Side-chain changes in a minibinder against translation initiation factor IF-2

The target was translation initiation factor IF-2 from Chloroflexota.

Target sequence: MIDDVKQAARQLTEPEQEEVTLGRATVLQIFPHGRRERIAGVRVTSGLMRRNARMIVSRRGEELFEGAVSSMRHFDDNVREIATNYEGGIVLDGFHDYEEGDIITCYELRAVAAH

Starting binder sequence: SRLERKARRRGREFVREVKREGLPEEEVKRRIAEFLRELVKEVVKEFPGASSDALKQAVQEALEEVIEELGVNYSPKDVAFLHAHIWMLVRKYR

Co-folded model of the target and the binder:
């Protein structure tokens, strides 16, 4: 009883959000980008990669980074998203140690219907 | 090599076409992206024995000449993304 009430109160006072996976891309090649940044050359393997979403970089099943996109481009053109089977270049904010085969998972937080 | 000569010839043809049209720079950049995709498709098909590095290098050299001849205002960041995309296209079409 008491634990159930505490749980319900937490849900009412903290916005409940869920991570919704939008897509995944595989890092195919890494390219130089200025002094210390690098471009992850990717192919989107499922769903879509959206510039304004968050990204998780994984290697051999382990998460290495979670954060925001600094740049997302198709050729030189800044794009809002890259769909399945298309290529693009991604630069992440604060992580540049990509390796070929890394998986970048694109997700966003969505409010859960609390009512 | 025949690959390098093909790529440069296609680049020069593209430069002539674009110069005749007098397009705004943003349109020229879109045309360059289309040209790169088509050039990669052509060289992968015509030179199936060439290494991926050779294909990439030839297309990148043609791109560099196109940029220089058209005077397109690309930043170093823009060029890095263009090169990355060429490499990815070579892998896609092989």
């Amino acid at each position: 009883m008491i634990d159930d009430v505490k749980q319900a109160a937490r849900q009412l006072t903290e916005p409940e959000q869920e991570e919704v996976t939008l897509g995944r891309a595989t890092v195919l090649q890494i390219f130089p980008h200025g002094r210390r940044e690098r471009i992850a050359g990717v192919r989107v393997t499922s769903g879509l990669m959206r510039r304004n979403a968050r990204m998780i970089v994984s290697r051999r099943g382990e998460e290495l980074f979670e954060g925001a996109v600094s740049s997302m481009r198709h050729f030189d053109d800044n794009v809002r998203e890259i769909a399945t089977n298309y290529e693009g270049g991604i630069v992440l904010d604060g992580f540049h140690d990509y390796e070929e085969g890394d998986i970048i998972t694109c997700y966003e937080l969505r409010a859960v219907a609390a009512h | 090599s025949r690959l390098e000569r093909k790529a440069r010839r296609r680049g020069r043809e593209f430069v002539r076409e674009v110069k005749r049209e007098g397009l705004p720079e943003e349109e020229v950049k879109r045309r360059i992206a289309e040209f790169l995709r088509e050039l990669v498709k052509e060289v992968v098909k015509e030179f199936p024995g060439a290494s991926s590095d050779a294909l990439k290098q030839a297309v990148q050299e043609a791109l560099e000449e196109v940029i220089e001849e058209l005077g397109v205002n690309y930043s170093p960041k823009d060029v890095a993304f263009l090169h990355a995309h060429i490499w990815m296209l070579v892998r896609k079409y092989r």

All structures were predicted and all binding outcomes inferred from them, so nothing here was measured.

(1) Our model suggested that His85→Arg hindered recognition of the target. In the starting design, this histidine on the binder's fourth helix lay against target His74, Phe75 and Glu87 and hydrogen-bonded to the Phe75 backbone. The arginine design could not be placed reliably, perhaps because a long, charged chain suited this partly aromatic surface less than a ring did. The starting design remained the incumbent.

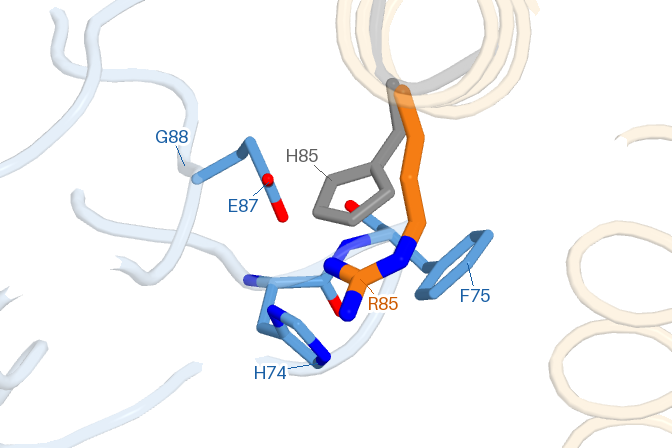
His85→Arg overlaid on the earlier pose near target His74, Phe75 and Glu87, with the old side chain gray, the new one orange and target residues blue. In every panel, a dashed line is a polar contact in that particular model; the description keeps to bonds found in a majority of the models.

(2) Introduced into the fourth helix, Phe81→Glu compromised the predicted affinity. The phenylalanine had contacted target His33, Ile39, Arg73, Gly89 and Val91, whereas the glutamate design had no dependable binding mode. Burying a carboxylate beside isoleucine and valine probably cost more than any attraction to Arg73 could repay.

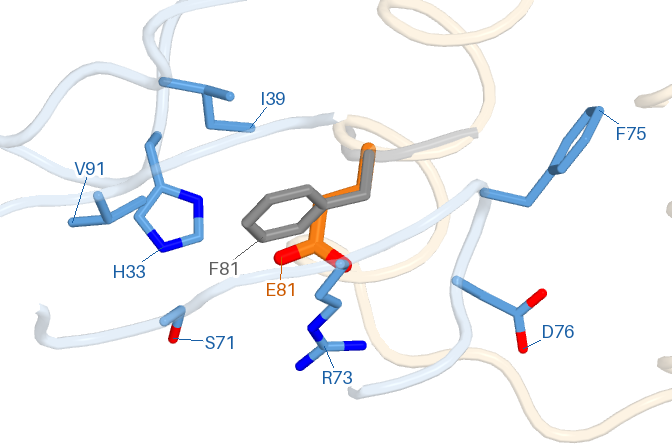
Phe81→Glu superimposed on the earlier pose, among target residues including Ile39, Arg73 and Val91.

(3) The binder was changed by Lys29→Arg + Gln57→Glu, and what followed for predicted binding was enhancement. On the second helix, Lys29 had only grazed target Asp76, while arginine formed a salt bridge with it. Position 57, on the third helix, made no consistent target contact with either side chain. The bridge was a plausible cause, although neither change was tested alone. This design became the incumbent.

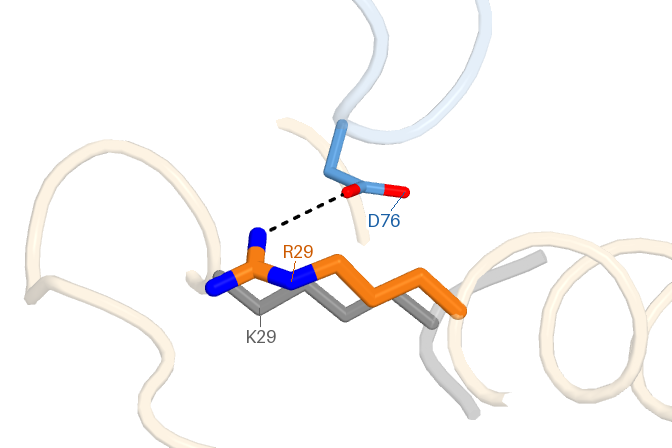
Lys29→Arg beside target Asp76.

(4) The model indicated that Leu82→Tyr + Arg91→Glu greatly hindered recognition. In the fourth helix, Leu82 had rested on target Phe75 and Asp76, while Arg91 had touched target Leu28, hydrogen-bonded to its backbone and paired with target Glu100. No convincing complex emerged afterwards. Crowding by tyrosine, charge reversal near Glu100, or both could have been responsible.

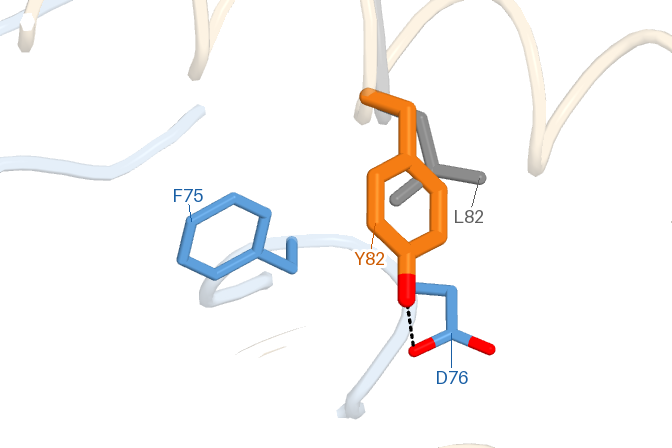
Leu82→Tyr with target Phe75 and Asp76.

(5) Placed in the incumbent, His85→Ala + Lys92→Ala severely compromised the computed affinity. The changes removed both the ring that met target His74, Phe75 and Glu87 and a fourth-helix lysine that formed a salt bridge with Glu87. The binder's placement became uncertain, presumably because methyl groups left this patch poorly covered, though the two losses could not be separated.

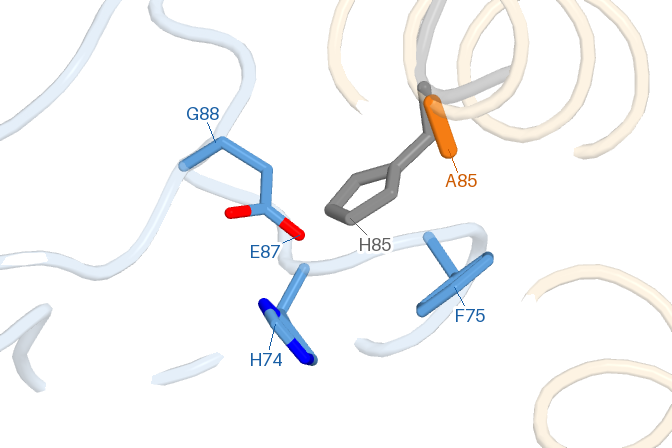
His85→Ala laid over the earlier pose, with target His74, Phe75, Glu87 and Gly88.

(6) The fourth helix was altered by Leu89→Ile, and the predicted consequence was a large impairment of binding. Leucine had leaned against target Phe75, but its isomer yielded no trustworthy pose. Since both are hydrophobic, shape probably mattered: isoleucine branches closer to the backbone and is somewhat less suited to a helix.

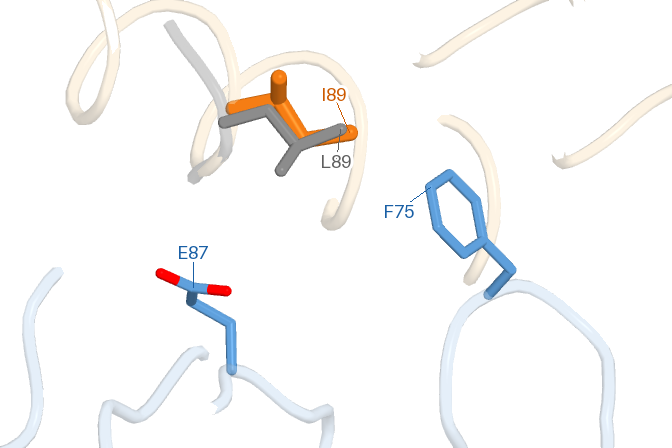
Leu89→Ile near target Phe75 and Glu87.

(7) Our model suggested that His85→Met + Lys92→Ala strongly hindered recognition. As in design 5, the ring beside target Phe75 and the lysine paired with target Glu87 were gone, and the complex was poorly defined. A longer hydrophobic residue at position 85 thus brought no rescue, although the shared Lys92→Ala change prevented a verdict on methionine itself.

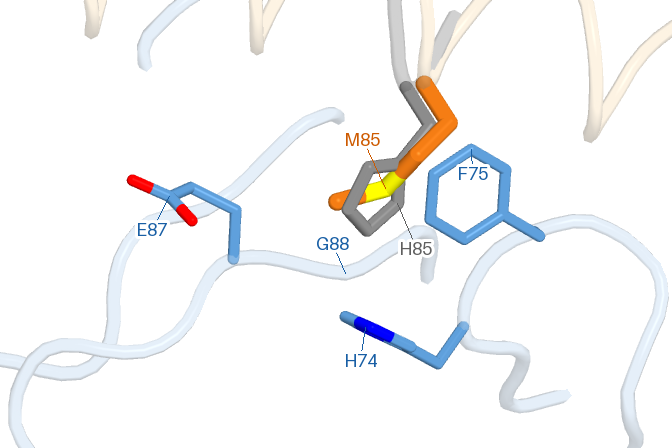
His85→Met among target His74, Phe75, Glu87 and Gly88.

(8) Introduced into the fourth helix, Ala84→Val improved the predicted affinity. Alanine had reached only target Phe31, whereas valine also reached Ile39, apparently filling a hydrophobic space more completely. The binder shifted as well: its Ala80 met target His33, its Lys77 gained a hydrogen bond to target Ser71, and its Ala33 moved from target Phe75 to Asp76. Binder Leu36 left Phe75, and the Arg29 salt bridge to Asp76 was lost. Valine was carried forward in the new incumbent.

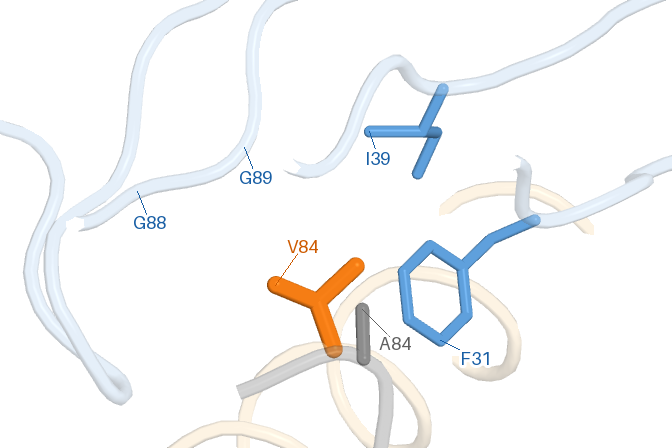
Ala84→Val with target Phe31, Ile39, Gly88 and Gly89.

(9) The binder was changed by His83→Phe, with essentially no net effect on modelled binding. Both rings at this fourth-helix position lay against target Phe31, suggesting that either could serve. Binder Ala33 lost its contact with target Asp76, and the incumbent was retained with its histidine.

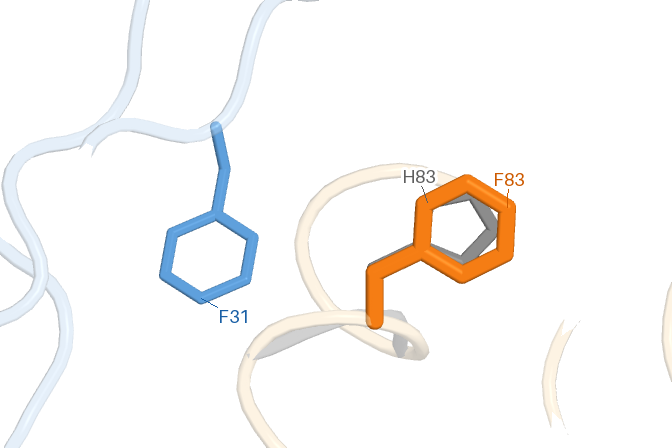
His83→Phe next to target Phe31.

(10) According to the model, Phe81→Ala greatly hindered recognition. In the incumbent, the ring spanned target Ile39, Ser71, Arg73, Gly89 and Val91, and without it the binder could not be positioned with confidence. Together with design 2, this implied that the site needed nonpolar bulk, beyond the mere absence of charge.

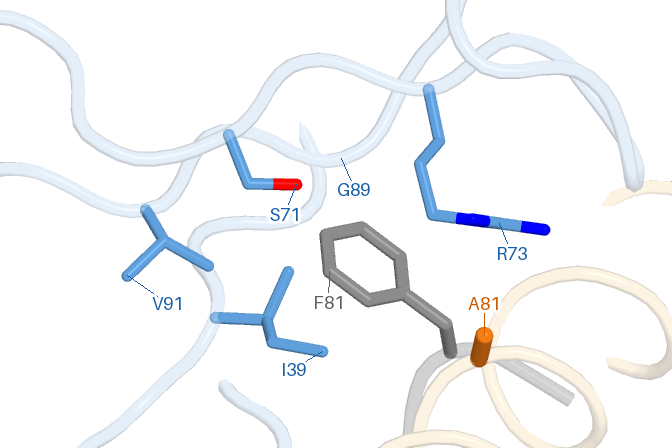
Phe81→Ala amid target Ile39, Ser71, Arg73, Gly89 and Val91.

(11) Introduced into the incumbent, His85→Phe improved the expected affinity. By this stage the histidine contacted target Phe75 and Asp76 without its original backbone hydrogen bond. Phenylalanine kept both partners, and its less polar ring probably suited Phe75 better. Elsewhere, binder Arg37 gained a salt bridge to target Asp76, while binder Asp78 lost one to target Arg73. This design became the incumbent.

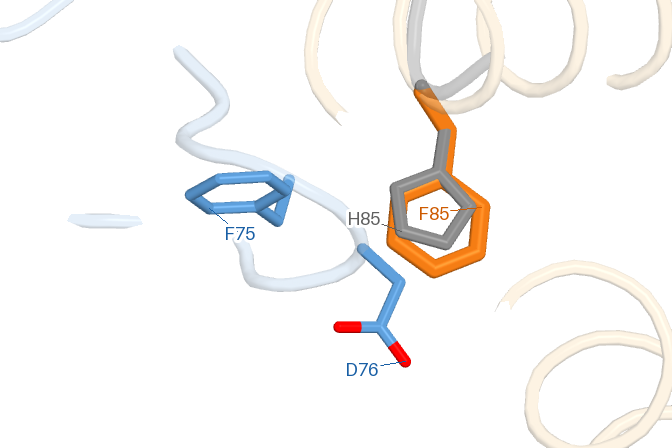
His85→Phe beside target Phe75 and Asp76.

(12) The binder received Glu4→Arg + Lys56→Gln, and what followed in the prediction was enhanced binding. Position 4, on the first helix, had no persistent target contact before or after. On the third helix, Lys56 had hydrogen-bonded to target Gln29, which the new glutamine only brushed. The contacts did not explain the gain. Both changes were carried forward.

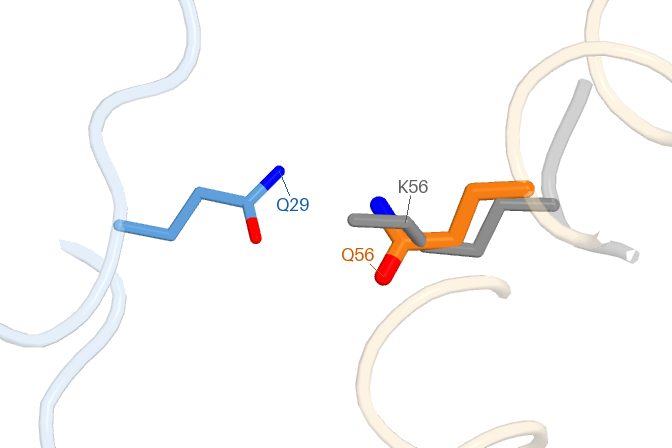
Lys56→Gln near target Gln29.

(13) Our model suggested that Lys77→Met + Phe85→Tyr severely hindered recognition. Methionine, early in the fourth helix, preserved the contact with target His33 but lacked lysine's hydrogen bond to target Ser71. Tyrosine still met target Phe75 and Asp76, while binder Arg37 lost its bridge to Asp76. The missing polar bonds or a poorly accommodated hydroxyl might have contributed, but neither change was isolated.

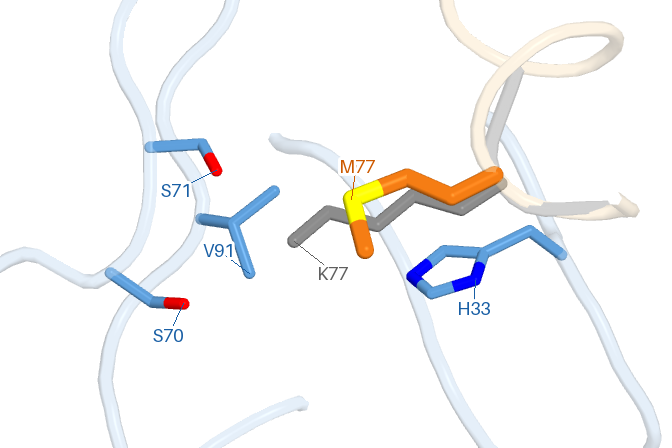
Lys77→Met with target His33, Ser70, Ser71 and Val91.

(14) Made together, Pro76→Ala + Lys77→Arg compromised the modelled affinity. Proline, near the start of the fourth helix, had sat against target His33, whereas alanine scarcely reached His33 and Gly34. Arginine retained the His33 contact but not the hydrogen bond to target Ser71. Either loss could have mattered, and conserving the charge did not conserve that bond.

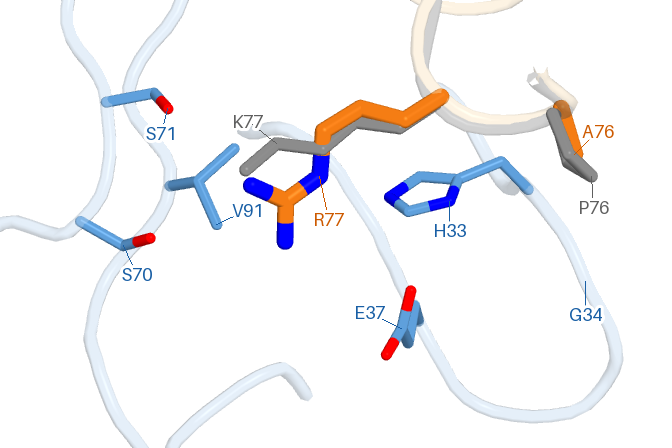
Pro76→Ala + Lys77→Arg near target residues including His33, Gly34 and Ser71.

(15) The fourth helix was changed by Met88→Leu, and a large impairment of predicted binding followed. Methionine had extended across target His74, Phe75, Glu87 and Gly88, while leucine reached only Phe75 and Glu87. Binder Trp87 also lost contact with target Glu87, although binder Asp78 regained its bridge to target Arg73. The site appeared to favor methionine's longer, unbranched chain.

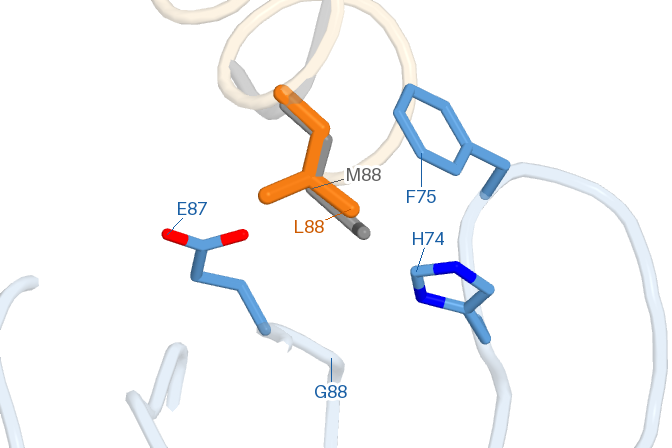
Met88→Leu with target His74, Phe75, Glu87 and Gly88.

(16) The model indicated that Leu89→Phe strongly hindered recognition. The new ring still touched target Phe75, but binder Lys92 no longer did. Binder Arg37 also lost its bridge to target Asp76, while binder Asp78 paired with target Arg73. The extra bulk may have disturbed neighboring contacts, which, alongside design 6, pointed to a preference for leucine's particular shape.

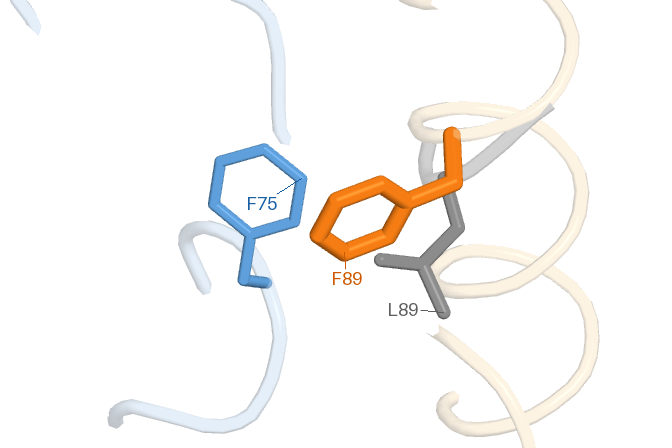
Leu89→Phe beside target Phe75.

(17) Introduced into the binder, Phe85→Glu compromised the predicted affinity. Glutamate stayed against target Phe75 but brought a negative charge close to target Asp76. Binder Arg37 lost its bridge to Asp76, and binder Lys92 its contact with Phe75. Repulsion and the loss of aromatic packing were likely explanations, and the incumbent was kept.

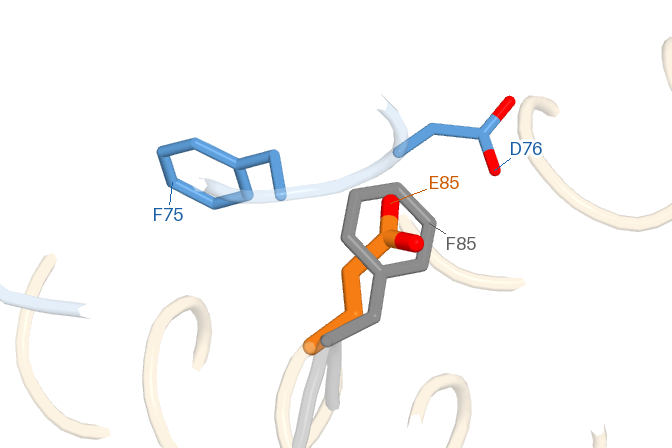
Phe85→Glu with target Phe75 and Asp76.

The best design overall was design 12, which carried Glu4→Arg + Lys29→Arg + Lys56→Gln + Gln57→Glu + Ala84→Val + His85→Phe. Its predicted binding was far better than that of the starting design, and its interface was modelled with confidence.

Final binder sequence: SRLRRKARRRGREFVREVKREGLPEEEVRRRIAEFLRELVKEVVKEFPGASSDALQEAVQEALEEVIEELGVNYSPKDVAFLHVFIWMLVRKYR

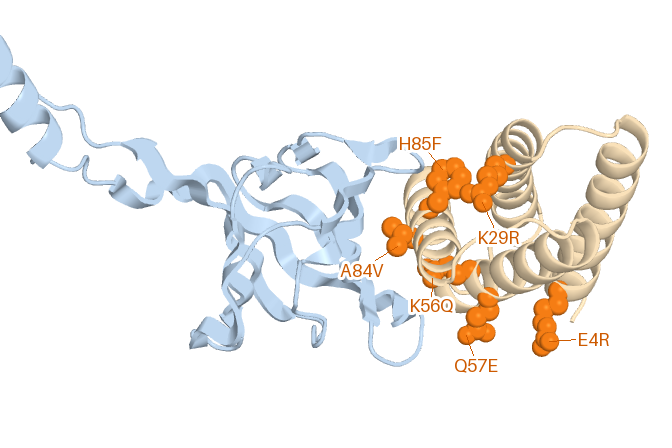
The whole final complex, with the target pale blue, the binder pale orange and side chains that differ from the start as orange spheres.

Taken together, the predictions favored a binder that laid its fourth helix across the target's strands and the loop bearing Phe75 and Asp76. On the strands, they favored a large nonpolar ring at binder position 81, against target Ile39 and Val91, and valine over alanine at 84, against target Phe31 and Ile39. Around target Phe75, they preferred phenylalanine at 85, flexible methionine at 88 and leucine at 89. Binder Trp87 also covered a broad patch and hydrogen-bonded to target Gln29, but was never varied.

At the margins, the best model placed binder Pro76 against target His33 and binder Lys92 against target Phe75, and paired binder Lys77, Arg37 and Arg91 with target Ser71, Asp76 and Glu87, respectively. None of these binder residues was changed alone, so the case for keeping each was less direct. The predictions disfavored a small or acidic residue at 81, a charge of either sign at 85, leucine at 88, and isoleucine or phenylalanine at 89. Hydrophobic side chains appeared to serve this target best when their length and branching also matched its surface.